A lysine on a surface loop sits at the heart of this site, where it meets a serine, an aspartate and a phenylalanine from one helix of the starting binder. The target is the pyruvoyl-dependent arginine decarboxylase AaxB of Candidatus Woykebacteria, and the binder is an 81-residue minibinder. All structures and outcomes described here are computed predictions, and none is an experimental measurement.

Target sequence: MQITVTAGRGEGSTTLSAFDAALKDAGIHNYNIIKLSSVIPPGTKVVRRKWKNSPSEHGKKLFTVLADQRSDLLGRSIAAGIGWYQIADGRGIFAEHTDMIESLNAKEAEKNVAEKIEATIKDLCAHREYTFNKKNFQKVISSVEVRKKPTCTIVAAVYEAQAFGEPSPAINQ

Starting binder: DSSFFDGLTPEEKLDFLFEVAEDAAEEILDEGYAFGASLEFDYADAVFEEFGIDEDDVDLYNAFVDLLDSDEFEDLVDSLQ

In binder helix 3, S38 hydrogen-bonds to that lysine, target K50, and to target D25. Binder D42 forms a salt bridge with the same lysine, and F41 lies against target T6, A7, R48, R49, K50 and V140. Binder D45 and the loop residue E55 pair with target K52. Helix 4 covers target K45 and V47 to R49. Each variant is made from the parent, the best design so far, and compared with it. Edits always refer to the binder.

A34I+S38F+N62H ranks far worse than the starting design. In the parent, the backbone of binder A34 hydrogen-bonds to target R9, binder S38 to target D25 and K50, and binder N62 to target R48. The variant cannot be placed reliably on the target, so its contacts are unknown. A phenyl ring cannot replace a hydroxyl between charged groups, which may contribute, but the three edits are not separated.

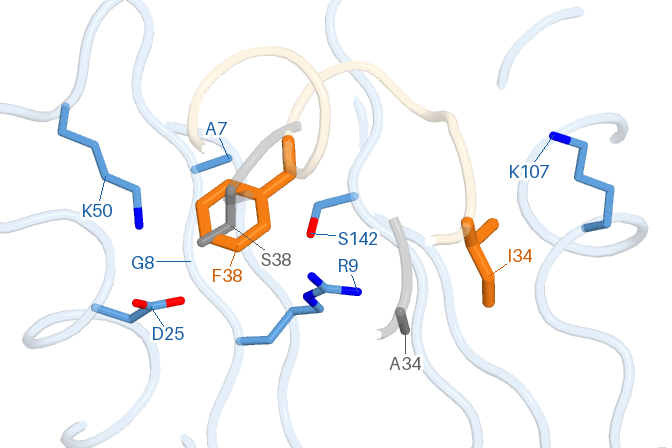
S38F and A34I near target R9, D25 and K50, with old side chains in gray, new ones in orange and target residues in blue. The close-ups each come from a single predicted structure, whose polar contacts are dashed; the text follows the consensus of the predictions, so the two can differ.

With G36S, predicted affinity rises. The glycine, in the loop before helix 3, has no consistent contact, whereas the serine hydrogen-bonds to the backbone of target S143. Binder S38 also gains packing against target G8. A small hydroxyl seems well suited to the exposed backbone of this strand, and replacing glycine may also steady the loop. G36S is carried forward.

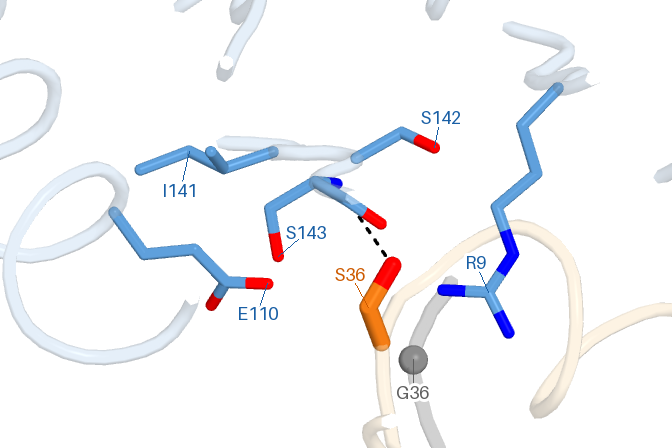
G36S beside target I141, S142 and S143.

S36N+F41W is far inferior to the new parent by the score. It alters both the serine that bonds to target S143 and the ring seated among target T6, A7 and V140, and no dependable binding mode emerges. Both replacements are larger, so crowding is plausible at either position.

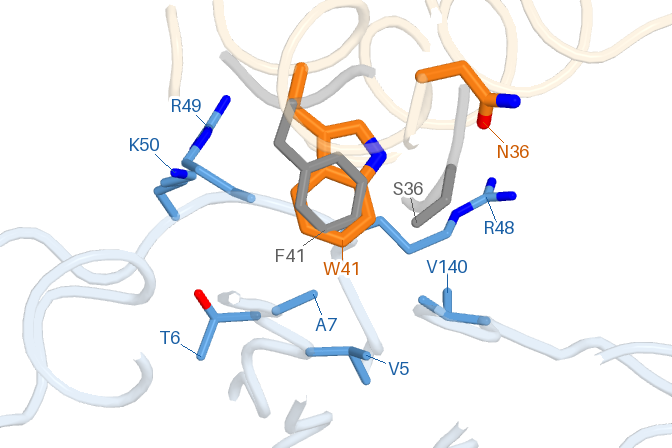
F41W and S36N, with target T6, A7, R48 and V140.

For F35V+L39M+F41W, predicted affinity falls sharply. Binder F35 and L39 only graze target E110 and R9, respectively, and their replacements make no lasting contact. The tryptophan keeps most of the phenylalanine's partners but loses target K50, and the binder shifts. Binder D45 and Y61 gain interactions with target R49 and R48, respectively, while the loop loses its hydrogen bonds to target R9 and S143. The larger ring may be displacing the binder, although the other edits could share the blame.

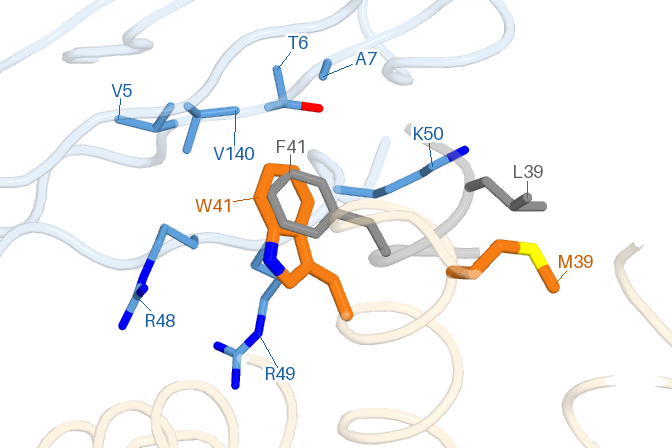
F41W and L39M, with target T6, A7, K50 and V140.

F41E+E55Y ranks far below the parent. The variant has no trustworthy placement, so only the old contacts offer clues. Position 41 trades a broad packing surface for a charge that is costly to bury. Position 55 gives up the carboxylate that, in this parent, pairs with target R49 and K52. Either change could matter.

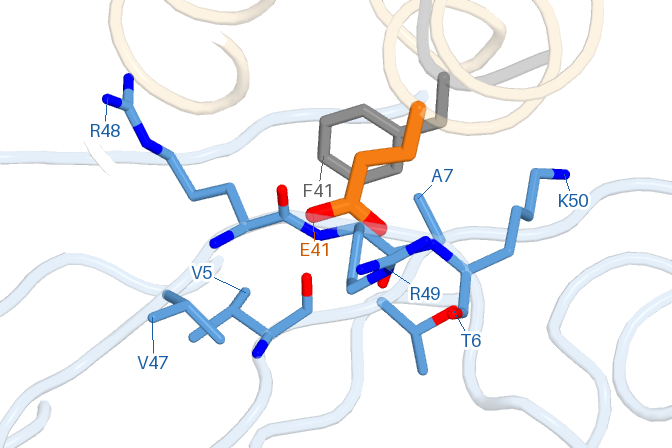
F41E laid onto the parent's pose, near target T6, A7, R48 and K50.

S36L+F41Q brings a large fall in predicted affinity. How it would sit on the target is uncertain. Leucine has no hydroxyl to offer the backbone of target S143, and glutamine puts a flexible polar group where a flat ring lay against target A7 and V140. Each edit plausibly removes something useful.

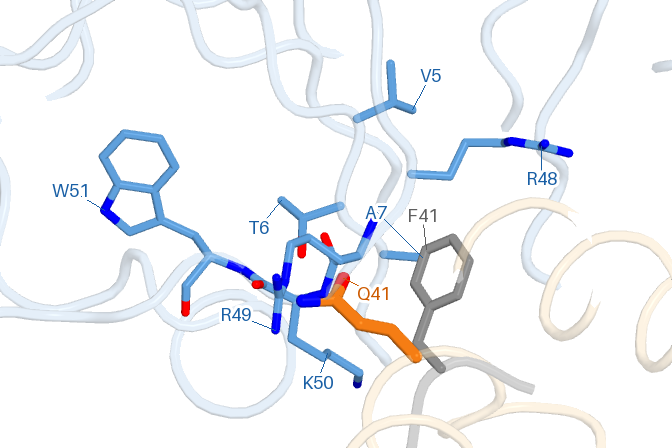
F41Q superimposed on the parent's pose, with target T6, A7, R49 and W51.

By the score, F41V+D45E is far inferior. No reliable complex is predicted. Glutamate retains the charge with which binder D45 meets target K52, while valine stays hydrophobic but lacks phenylalanine's reach. Lost packing at position 41 is the likelier cause on chemical grounds, though the longer acid is not tested alone.

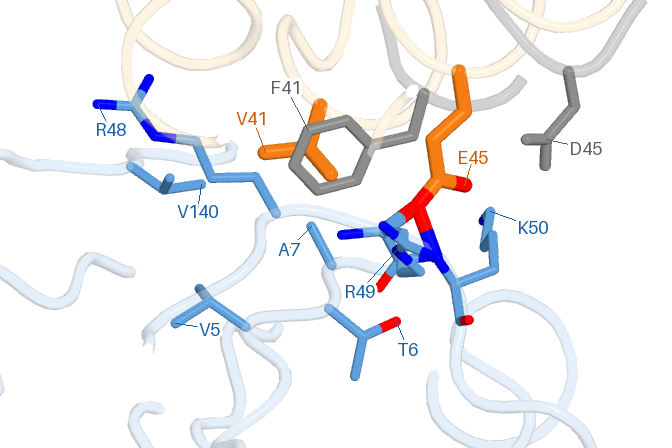
F41V and D45E, with target A7, R49, K50 and V140.

F41S+D78Y also ranks far worse. Serine can supply little of the ring's packing, and tyrosine in helix 5 removes the charge that pairs binder D78 with target K107. The variant's position is too uncertain to read new contacts from it. The result fits a need for phenylalanine at 41, with the caveat that another edit again accompanies its removal.

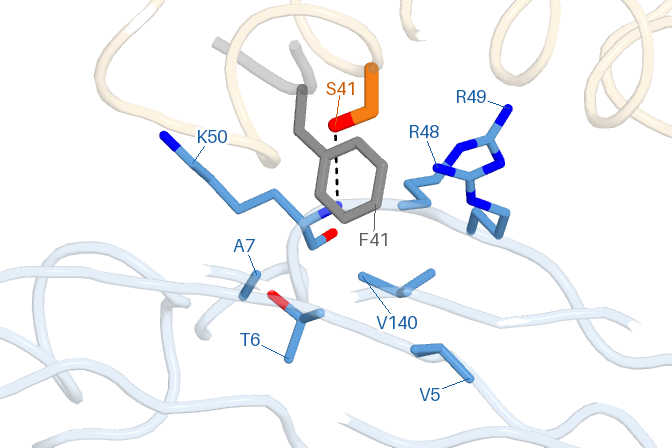
F41S among target T6, A7, R48 and V140.

With D45I alone, predicted affinity falls steeply. The aspartate's salt bridge to target K52 gives way to a glancing contact with target R49. Binder Y61 gains packing on target R48, but the loop's hydrogen bonds to target R9 and S143 disappear. A branched hydrophobic side chain probably suits this basic patch poorly, and the distant losses suggest that the cost extends beyond the salt bridge.

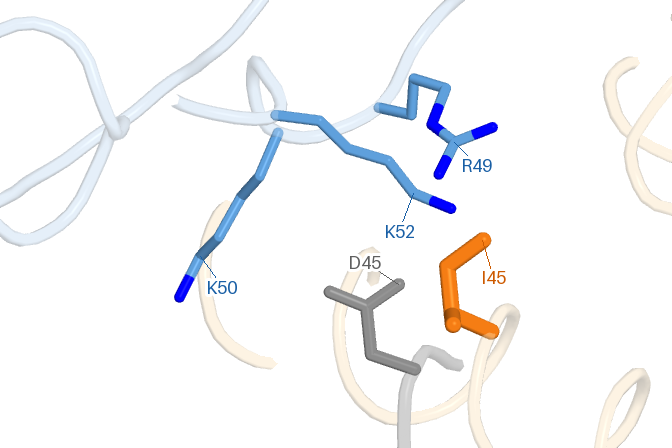
D45I beside target R49, K50 and K52.

E55P ranks about level with the parent and is not kept. The glutamate makes salt bridges to target R49 and K52 and a backbone hydrogen bond to target R49, whereas proline only brushes these residues. Binder D45 also loses target K52, and binder A34 its bond to target R9. In return, binder D56 pairs with target K52, binder S36 bonds to target S142, and binder L39 rests on target R9. These gains may offset the losses, with a neighbouring acid standing in for the one removed.

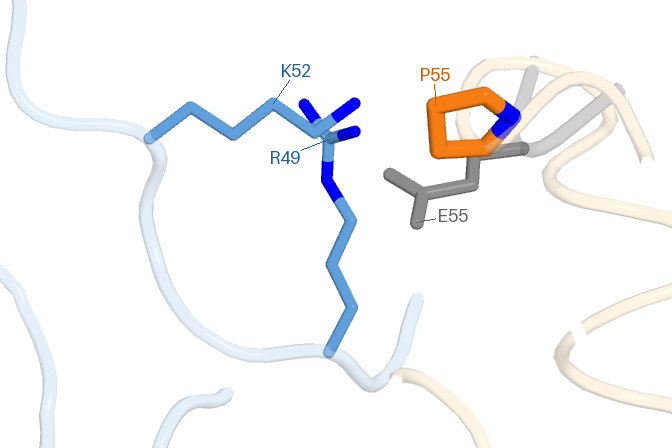
E55P next to target R49 and K52.

D45N+E55F+D59N is much inferior by the score. These positions lose their salt bridges to target K45, R49 and K52. Binder F55 keeps the backbone hydrogen bond to target R49 and packs against it, but binder N45 makes only faint contact and N59 none that persists. Removing three acids together probably leaves too little negative charge facing this basic stretch.

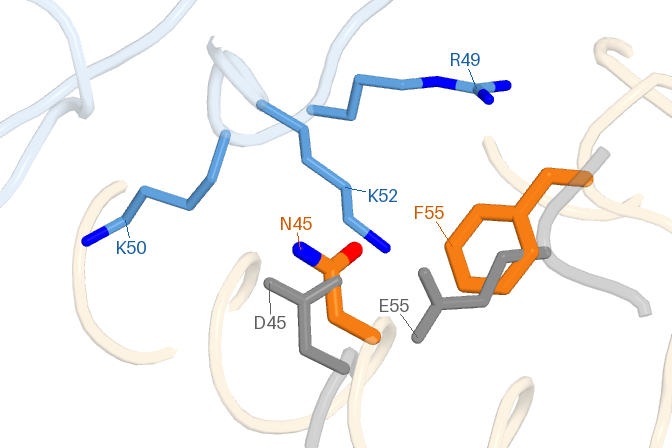
E55F and D45N near target R49, K50 and K52.

S36D+D42I ranks far worse. The prediction settles on no credible arrangement of the two chains. Binder D42 lies close to the like charge of target D25, but it also pairs with target K50, so isoleucine removes an attraction along with a possible repulsion. Aspartate at 36 cannot donate a hydrogen bond as serine can, which may matter at the backbone of target S143.

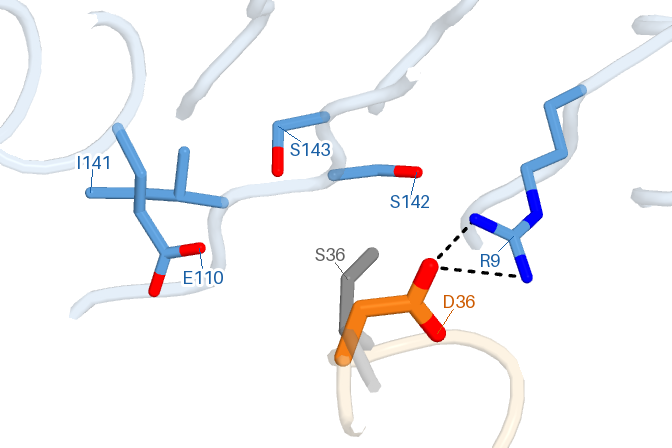
S36D with target R9, E110, S142 and S143.

Predicted affinity falls with A37R. At the start of helix 3, the alanine makes a backbone-to-backbone hydrogen bond with target I141. Arginine instead packs on that residue and forms a salt bridge with target E110, while binder D45 gains one with target R49. However, the loop's hydrogen bonds to target R9 and S143 are lost as well. The long side chain seems to gain its charge pair at the expense of a close fit along the strand.

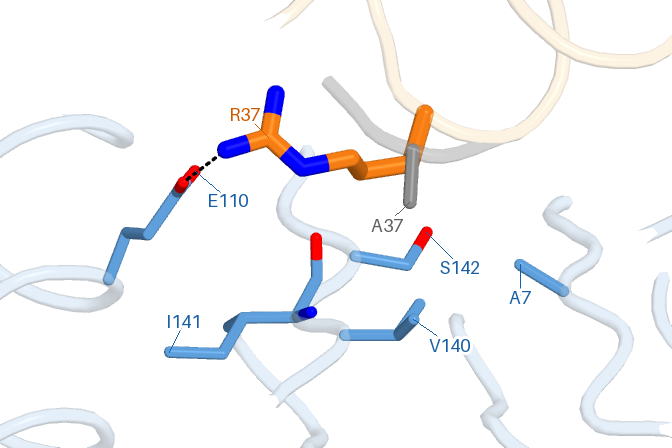
A37R near target E110, V140 and I141.

A44V+V58L+V77L is superior by the score. Of these positions, only 58 in helix 4 contacts the target consistently: valine packs on target V47, and the longer leucine also reaches target R49. Elsewhere, binder F35 meets target K107, binder S36 bonds to target S142 and binder L39 meets target R9. The bond from binder A34 to target R9 and the salt bridge from binder D45 to target K52 are lost, so neither appears essential. Leucine's reach is a reasonable explanation, but the edits in helices 3 and 5 may help through the binder's own packing. All three join G36S in the parent.

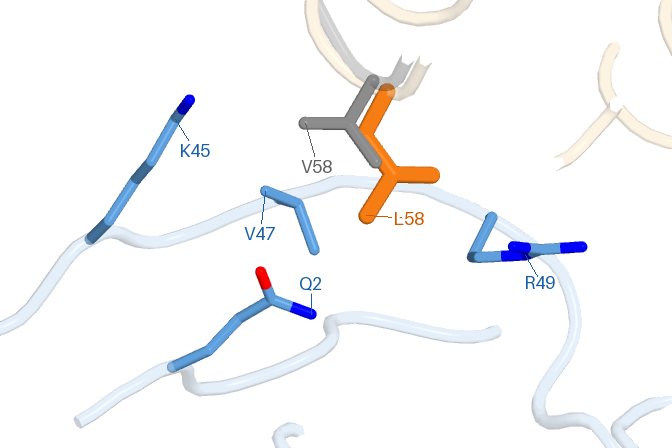
V58L beside target V47 and R49.

L29A+E40Q ranks better than that parent. Neither position, in helices 2 and 3 respectively, has a steady contact before or after, so direct contacts do not explain the gain. Nearby, the backbone of binder G32 gains a hydrogen bond to target R147, and binder Y33 settles against target R9 and V144. The recently gained contact of binder F35 with target K107 and hydrogen bond to target S142 go, as does packing of binder S38 on target R9. The edits may allow the loop to lie differently, and both are carried forward.

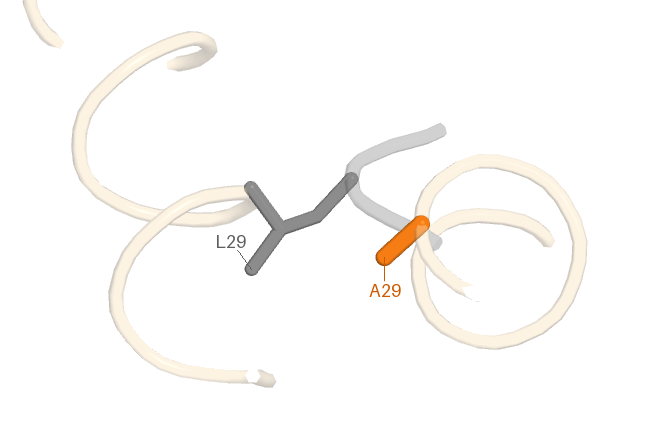
L29A, with no target residue close enough to be drawn.

L58F+E74Q leaves predicted affinity essentially unchanged. Phenylalanine retains leucine's packing on target V47 and R49 and extends to target Q2. Glutamine hydrogen-bonds to target K107, which the glutamate only skims. The added contacts bring no evident net benefit, and the parent stands.

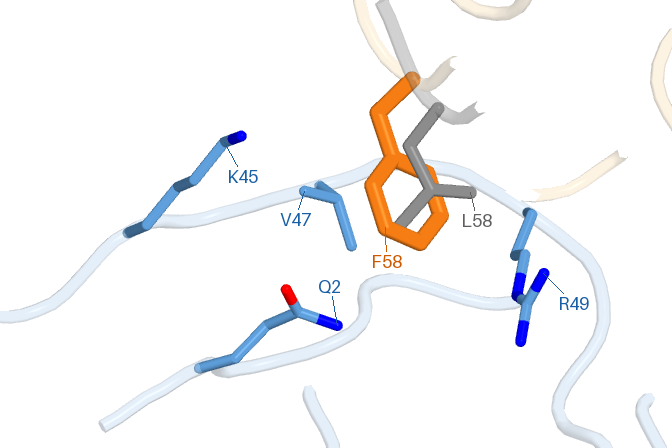
L58F with target Q2, V47 and R49.

The best design overall is L29A+G36S+E40Q+A44V+V58L+V77L. It ranks far better than the start, and its interface is predicted with confidence.

Final binder: DSSFFDGLTPEEKLDFLFEVAEDAAEEIADEGYAFSASLQFDYVDAVFEEFGIDEDDLDLYNAFVDLLDSDEFEDLLDSLQ

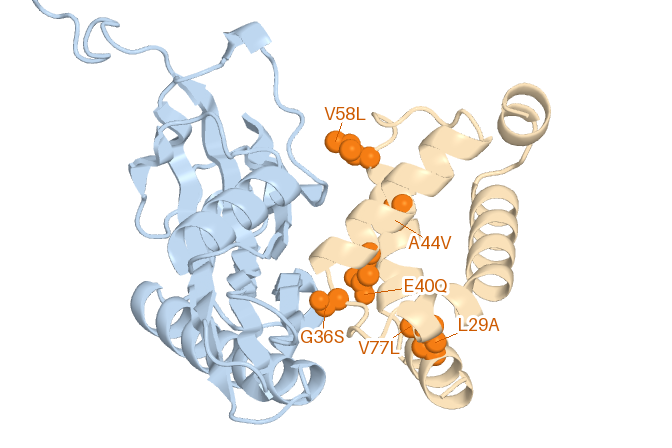
The whole final complex, with the target in pale blue, the binder in pale orange and side chains that differ from the start as orange spheres.

The predictions favor a binder that lies close along target I141 to S143, using small residues. Serine at binder position 36 is the clearest case, since it improves the ranking by itself and bonds to the target backbone. Alanine at 37 is preferred to arginine, despite the salt bridge that arginine offers. In helix 3, the favored designs keep F41 over target T6, A7, R48 to K50 and V140, with binder S38 and D42 engaging target K50. Every variant that replaces one of these three ranks far worse, although always in combination with other edits.

Facing the basic stretch from target K45 to K52, the predictions favor an acidic surface, supplied in the final binder by E55, D56, D59 and D66 alongside D42. Binder Y61 and N62 hold target R48, and leucine or phenylalanine at 58 covers target V47 and R49. Aspartate at 45 is strongly preferred to isoleucine, even though its salt bridge does not persist. Edits away from the contact surface can also help. The predictions argue against stripping several acids at once, replacing the central phenylalanine, and trading hydrogen bonds along the target strand for new side-chain contacts.